The target is a DUF7793 domain-containing protein from a Flavobacteriales bacterium.

Target sequence: MAPGETIEVRLAVLQLRADGIVEIRFKPGLTTDVAGVQEVVTARRRICGSGPRRVMVVLAPDVDFELGTTTTDTAPMVADRTVAEATVATTALNEKLARMYYDYIRHPFPTSVHTSEAEAVAWLLQQT

Starting minibinder sequence: MPRRRIPISALYDGDIPLSAAMWLVRYLFEAGRYDPSDGDEVEISDEEEREARRELERFIEANR

The predicted pose of the binder on its target:
């Protein structure tokens, strides 16, 4: 995968950044369902390539975090493609929900929640 | 009816499904009883606590 390449699926746009981070940016105003989450997972595996990659998940302000996370167990599906995963949550509600998700669902790679993309990128670049 | 600050986790006994815990957080936020920027506690009366517990039980049962 070349830097700057994107994959668009129904729920999100995925991009391989120049710094090697895979960005998954969720679209606003959509209902998260099992099929949509599976499309994101498939695209994530594809854009990571032979990976693994540092992954940044950017939530839309109005996306219901629990809908997407309570319908699938995605961590095993991406573990071999993931160095670490950071979630960017720009509302206090989404930040709380994301922290609950990671506290409840154990991941086989480091995870973190941030309120800005810059903080998430900085944290991810420290992960090896 | 005096209000007190309690942790959100005090509104249920033991483990509940993640979906129910997230639903409860949203319920309290939408009811104006929870400010996520102010930690993990809510300011709530005894009557509001009983109502929240009933609504949570209804959600859990409806989504069993």
């Amino acid at each position: 995968m070349a830097p700057g390449e994107t994959i668009e699926v129904r729920l999100a746009v995925l991009q391989l950044r120049a710094d090697g981070i895979v960005e998954i940016r969720f679209k606003p105003g959509l209902t998260t369902d099992v099929a949509g989450v599976q499309e994101v997972v498939t695209a994530r595996r594809r854009i990571c390539g032979s990976g693994p990659r540092r992954v940044m998940v950017v939530l839309a302000p109005d996306v219901d975090f629990e809908l997407g996370t309570t319908t699938t167990d995605t961590a095993p599906m991406v573990a071999d493609r993931t160095v670490a995963e950071a979630t960017v949550a720009t509302t206090a509600l989404n930040e709380k929900l994301a922290r609950m998700y990671y506290d409840y669902i154990r991941h086989p790679f480091p995870t973190s929640v941030h309120t800005s993309e810059a903080e998430a990128v900085a944290w991810l670049l420290q992960q090896t | 009816m005096p209000r007190r600050r309690i942790p959100i986790s005090a509104l249920y006994d033991g483990d509940i499904p993640l979906s129910a815990a997230m639903w409860l957080v949203r319920y309290l936020f939408e009811a104006g009883r929870y400010d996520p920027s102010d930690g993990d506690e809510v300011e709530i009366s005894d009557e509001e606590e009983r109502e929240a517990r009933r609504e949570l039980e209804r959600f859990i049962e409806a989504n069993r």

Every structure and binding outcome here is a computed prediction, not a measurement.

## Trial 1: M22I + Y34W

Q: On binder helix 2, M22 rests against target F65, T70 and L97, while loop residue Y34 grazes target K96. Is any binding benefit predicted from M22I + Y34W?

A: None. The pair is a large predicted liability, so the starting design remains the incumbent. I22 keeps target F65 and L97 but loses T70. W34 leans on target K96, while binder P36 leaves target L93. Branched isoleucine may lack methionine's reach, though either swap could be responsible.

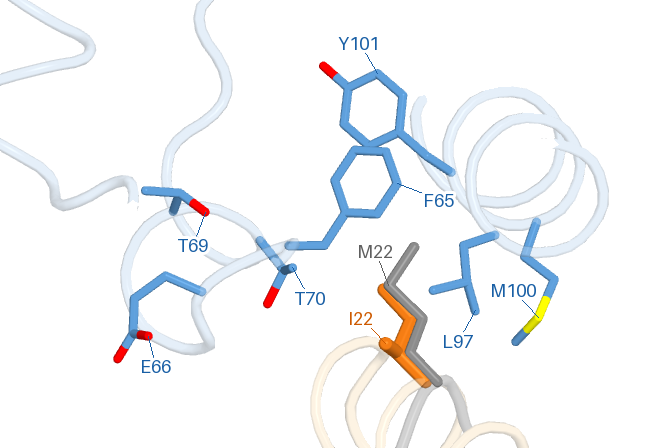
M22I near target F65, T70 and L97, with the old side chain gray, the new one orange and target residues blue. Dashes in these pictures mark polar contacts in a single prediction; a bond that most other predictions lack is treated as absent in the text.

## Trial 2: L18R + V25D + Y34N

Q: On helix 2, binder L18 meets target T70, Y101, Y104 and I105, and binder V25 meets target K96, L97 and M100. Binder Y34 grazes that same K96. Does L18R + V25D + Y34N weaken or strengthen the grip?

A: It greatly weakens the predicted grip, and no reliable bound arrangement emerges. Putting two charges against a largely hydrophobic surface is the likely cause, since charged groups are costly to strip of water.

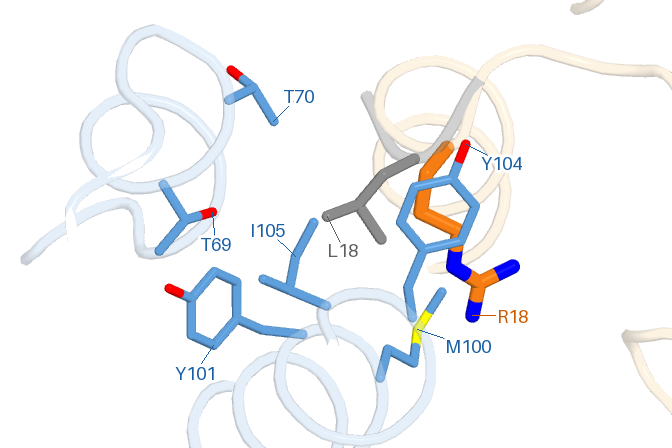
L18R, laid onto the earlier design's pose, near target T70, Y101, Y104 and I105.

## Trial 3: I16V + E47A

Q: Binder loop residue I16 brushes target Y104, and E47 on helix 3 has no lasting target contact. Suppose I16V + E47A is introduced. What happens to binding?

A: Little change is predicted, and the incumbent stays. V16 makes a backbone hydrogen bond to target Y104, while A47 remains unengaged. Both side chains probably sit too far out to matter much.

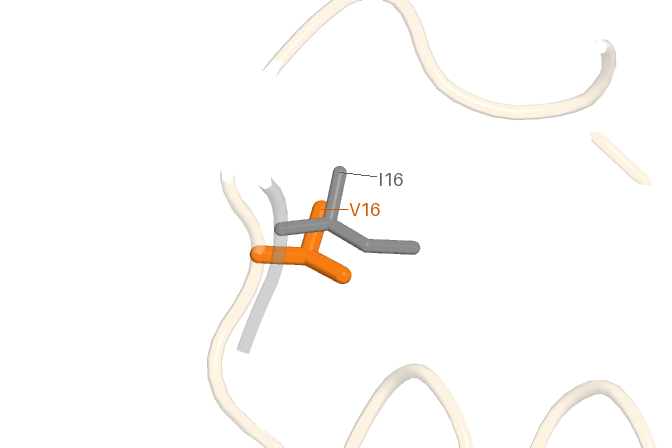
I16V, with no target residue close enough to draw.

## Trial 4: L18S + M22K + R26F

Q: Binder L18 and M22 cover a target patch that includes F65, L97, Y101 and Y104. Farther along helix 2, R26 skims target D64, L93 and L97. Is L18S + M22K + R26F an improvement over the incumbent?

A: No, it is predicted to be a long step backward. The binder cannot be placed with confidence. A small polar serine and a charged lysine plausibly dismantle the helix's hydrophobic face.

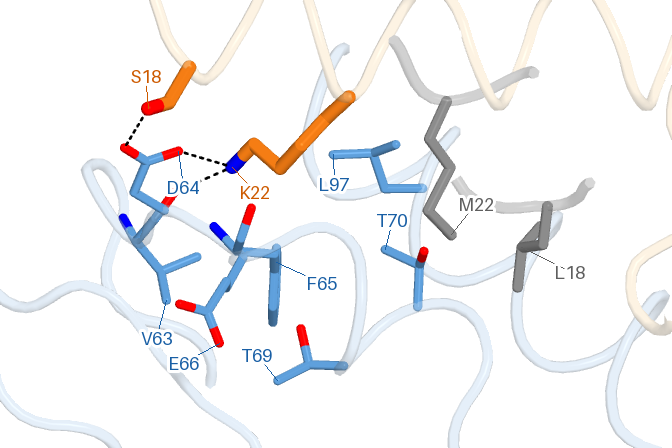
M22K + L18S near target F65, T70 and L97.

## Trial 5: W23K + R26K + Y27F

Q: On binder helix 2, W23 and Y27 make no steady contact with the target, and R26 only skims target D64, L93 and L97. Is there any binding benefit from W23K + R26K + Y27F?

A: Yes, a predicted benefit, and all three swaps enter the new incumbent. Both lysines form salt bridges with target D64. K23 also lies along target F65 and L67 and hydrogen-bonds to the F65 backbone, while binder F27 stays unengaged.

Elsewhere, binder Y12 gains target M100, binder S19 and N63 hydrogen-bond to the target G68 backbone, and binder V25 loses target K96. Lysine seems to suit this target loop, offering a positive tip to the acid and a hydrocarbon stem to its neighbors, although no swap is tested alone.

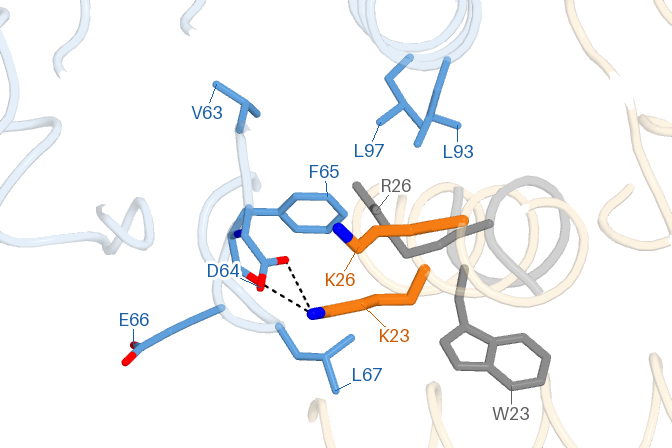
R26K + W23K near target D64, F65 and L67.

## Trial 6: S19F + A21L + K23M

Q: On helix 2, binder S19 touches target F65 and L67 and hydrogen-bonds with G68 and T70. Binder A21 grazes target M100, and binder K23 pairs with target D64. Does S19F + A21L + K23M tighten or loosen the grip?

A: It sharply loosens the modelled grip. F19 spreads over the target loop without either hydrogen bond, and M23 merely brushes target L67. L21 meets target M100, but binder Y12 loses it. The added hydrophobic bulk apparently cannot repay the lost polar bonds.

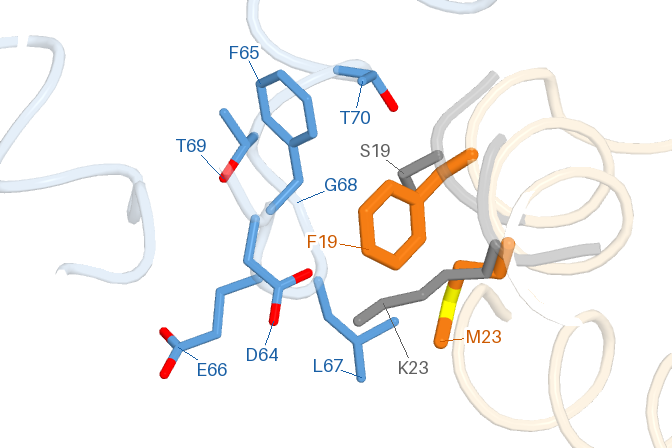
S19F + K23M near target D64, F65, L67 and T70.

## Trial 7: K23F + F29Y + F59Y

Q: Binder K23 engages target D64, F65 and L67. F29 on helix 2 touches target L93, and F59 on helix 3 touches target L67. What would K23F + F29Y + F59Y do to binding?

A: Binding is predicted to weaken. Both tyrosines keep their partners, but F23 disengages, and binder S19 and N63 lose their bonds to target G68. Removing the lysine is the likeliest cause, as a phenyl ring can replace neither its charge nor its hydrogen bond.

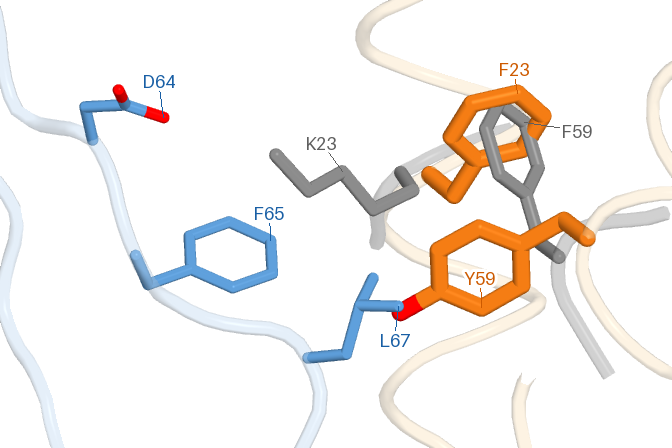
K23F + F59Y near target D64, F65 and L67.

## Trial 8: S19G + P36D

Q: Binder S19 contacts target F65, L67, G68 and T70, while binder loop residue P36 sits on target A92 and L93. Does S19G + P36D improve on the incumbent?

A: No, its predicted binding is far worse. G19 keeps only the backbone hydrogen bond to target T70. D36 gives up proline's contacts and lies near target E95. Repulsion between those two acids may explain much of the drop, but this trial cannot separate the swaps.

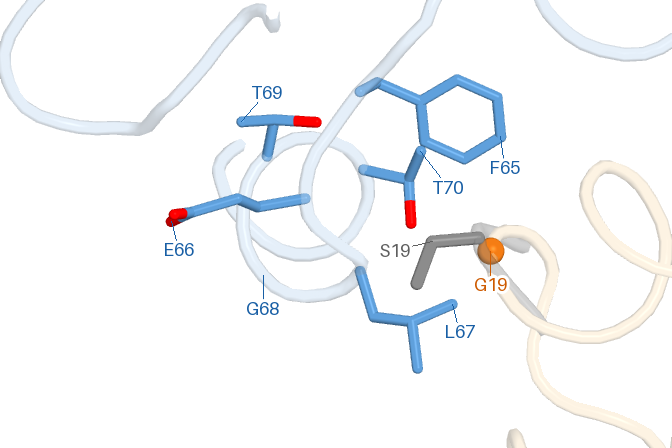
S19G near target F65, L67, G68 and T70.

## Trial 9: K23W + F29H + E41T

Q: Binder K23 holds target D64, F65 and L67, binder F29 meets target L93, and E41 on binder strand 2 has no steady partner. Does K23W + F29H + E41T bring any binding benefit?

A: None. It is a major predicted liability. W23 finds no lasting contact, and the binder's hydrogen bonds to target G68 disappear. H29 still touches target L93, and T41 stays unengaged. Losing lysine probably hurts again, and the more polar histidine may add to the cost.

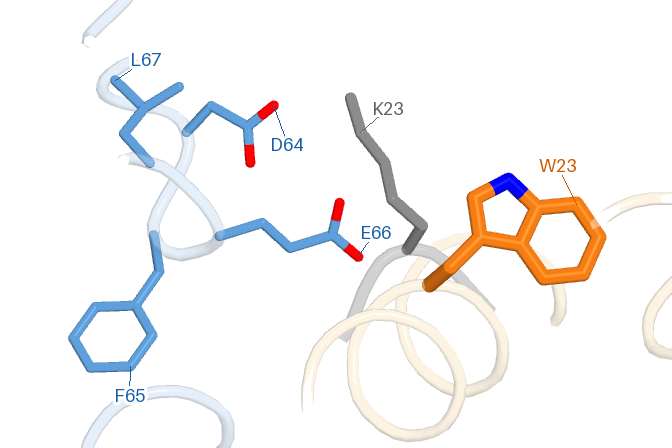
K23W near target D64, F65 and L67.

## Trial 10: I16V + S19G

Q: Binder I16 brushes target Y104, and binder S19 sits against the target loop at F65, L67, G68 and T70. Does I16V + S19G weaken or strengthen the grip?

A: It strengthens the predicted grip, and both swaps join the incumbent. V16 still only brushes target Y104, and G19 keeps the backbone bond to target T70. Binder L18 gains target M100, while binder N63 loses its bond to target G68.

The neutral result of trial 3 points tentatively to glycine, which may let the helix settle closer. It also makes P36D the likelier culprit in trial 8.

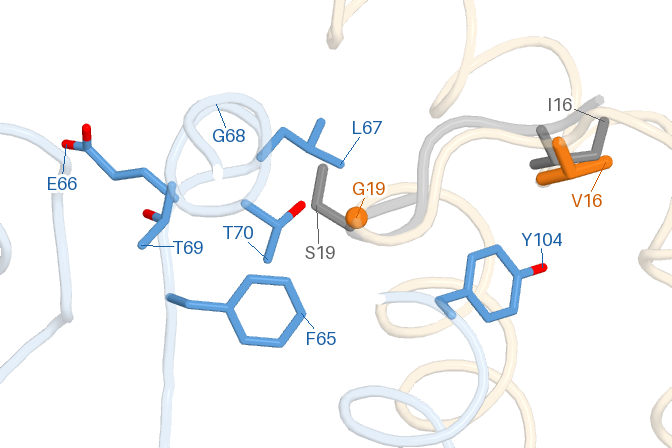
S19G + I16V near target L67, G68, T70 and Y104.

## Trial 11: A21V + N63M

Q: Binder A21 lightly touches target M100 and Y104, and N63 on binder helix 3 rests on target L67. Suppose A21V + N63M is introduced. How does binding respond?

A: It is expected to weaken greatly. V21 presses on target M100 and M63 keeps target L67, but binder Y12, L18 and P36 lose target M100, T70 and L93, respectively. Valine, bulkier and less suited to helices than alanine, may shift the binding face, though N63M could contribute.

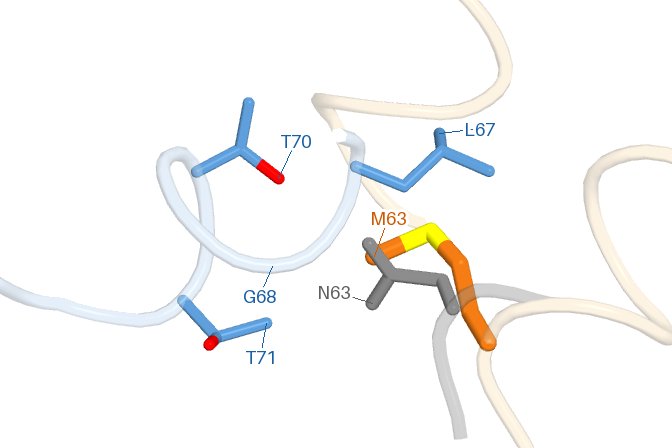
N63M near target L67, G68, T70 and T71.

## Trial 12: L18M + M22Y

Q: Binder L18 nestles among target T70, M100, Y101, Y104 and I105, while binder M22 covers target F65 and L97. Is L18M + M22Y an improvement over the incumbent?

A: No, it is a predicted step backward. M18 keeps all of leucine's partners except target M100, which Y22 now touches along with target F65 and L97. Coverage is so similar that the contacts alone do not explain the decline.

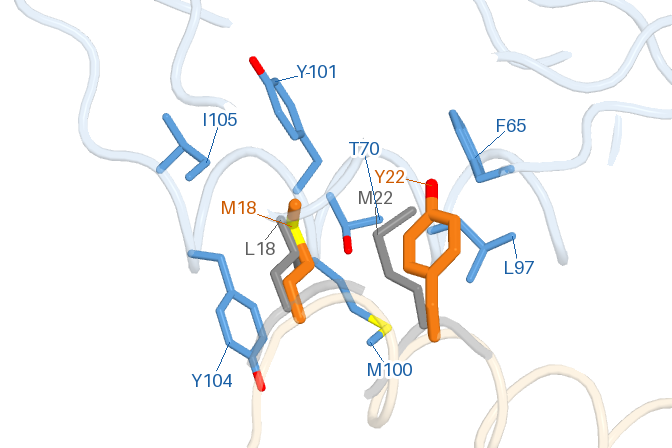
L18M + M22Y near target F65, L97, M100, Y101 and Y104.

## Trial 13: P36V + F59Y + N63D

Q: Binder P36 lies on target A92 and L93, and binder F59 and N63 both touch target L67. Is any binding benefit expected from P36V + F59Y + N63D?

A: None. The combination is a predicted liability. V36 keeps target A92 but trades L93 for K96. Y59 and D63 retain target L67, and D63 adds a hydrogen bond to the target G68 backbone. Losing proline's rigidity and fit may outweigh that bond, though the blame could be shared.

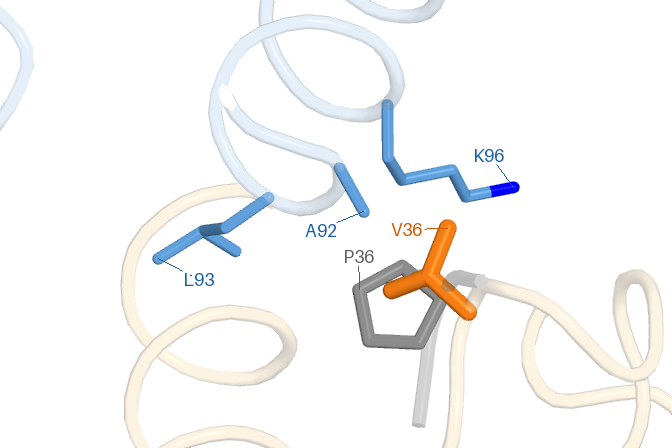
P36V near target A92, L93 and K96.

## Trial 14: P17D + M22F + K26R

Q: In the binder, loop residue P17 grazes target Y104, M22 covers target F65 and L97, and K26 pairs with target D64. Does P17D + M22F + K26R strengthen or weaken the grip?

A: It weakens the computed grip. D17 has no steady partner. F22 adds target T70, M100 and Y101, but binder L18 loses target M100 and I105. R26 turns to target L93 and the V63 backbone, and both salt bridges to target D64 vanish. That loss, perhaps with crowding by the new ring, could account for the decline.

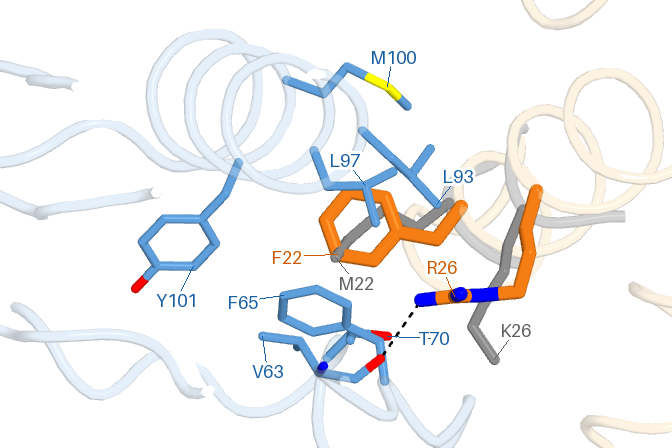
M22F + K26R near target V63, F65, L93, L97 and M100.

## Trial 15: G19S + A21E + K23H

Q: In the binder, G19 bonds through its backbone to target T70, A21 skims target M100 and Y104, and K23 holds target D64, F65 and L67. What would happen to binding with G19S + A21E + K23H?

A: It is predicted to fall steeply. S19 touches target L67 but loses the T70 bond, and H23 disengages. E21 meets target M100, which binder Y12 loses. Histidine, shorter and mostly uncharged, is probably a poor substitute for lysine, and glutamate may be ill suited beside methionine.

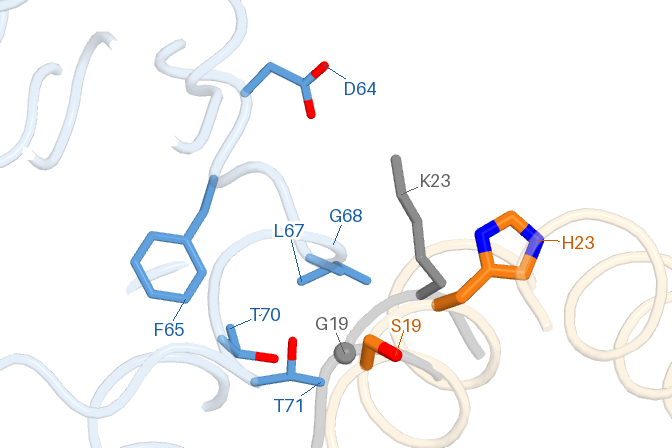
G19S + K23H near target D64, F65, L67 and T70.

## Trial 16: G19S + K23F + I44V

Q: Binder G19 and K23 hold the target loop at D64, F65, L67 and T70, while I44 on binder strand 2 has no lasting target contact. Does G19S + K23F + I44V improve on the incumbent?

A: No, it is a large predicted setback. S19 keeps the bond to target T70 and adds L67, but neither F23 nor V44 engages, and binder M22 loses target F65. The missing lysine again looks important, although the other swaps may deepen the loss.

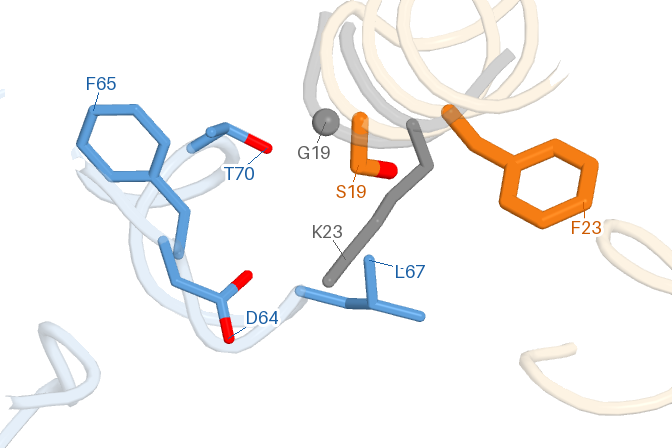
G19S + K23F near target D64, F65, L67 and T70.

## Trial 17: V16L + A62V

Q: Binder V16 just reaches target Y104, and A62 on binder helix 3 just reaches target L67. Is there any binding benefit from V16L + A62V?

A: None. Predicted binding is worse, and the incumbent stays. L16 still only grazes target Y104, and V62 has no steady partner. Target L67 gains binder I60 but loses binder K23 and N63. The larger valine may nudge helix 3, though its effect is not isolated.

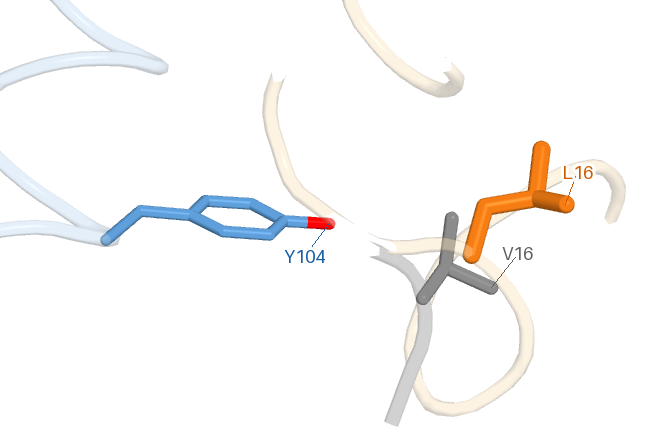
V16L near target Y104.

## What this target wants

The best design is the incumbent from trial 10. It carries I16V + S19G + W23K + R26K + Y27F and is predicted to bind far better than the start, with a confidently modelled interface.

Final sequence: MPRRRIPISALYDGDVPLGAAMKLVKFLFEAGRYDPSDGDEVEISDEEEREARRELERFIEANR

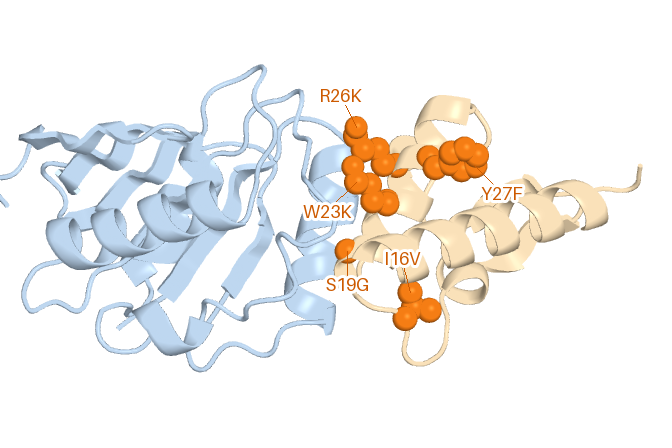
The final complex, with the target pale blue, the binder pale orange and side chains that differ from the start as orange spheres.

The predictions favor a hydrophobic face on binder helix 2, with L18, M22, V25 and F29 covering target F65, L93, L97, M100, Y101, Y104 and I105. Beside it, they favor lysines at binder positions 23 and 26 to pair with target D64, and glycine at 19, where the backbone bonds to target T70. Around the rim, binder Y12 meets target M100, binder P36 meets target A92 and L93, binder Y34 and D40 engage target K96, and binder F59 and N63 rest on target L67.

Because the swaps come in groups, the cautions are inferences. The predictions disfavor charges on the hydrophobic face, an acid at binder position 36 near target E95, anything larger than alanine at 21, and branched or aromatic replacements for M22. Most consistently, they favor keeping binder K23, since every variant that replaces it fares worse.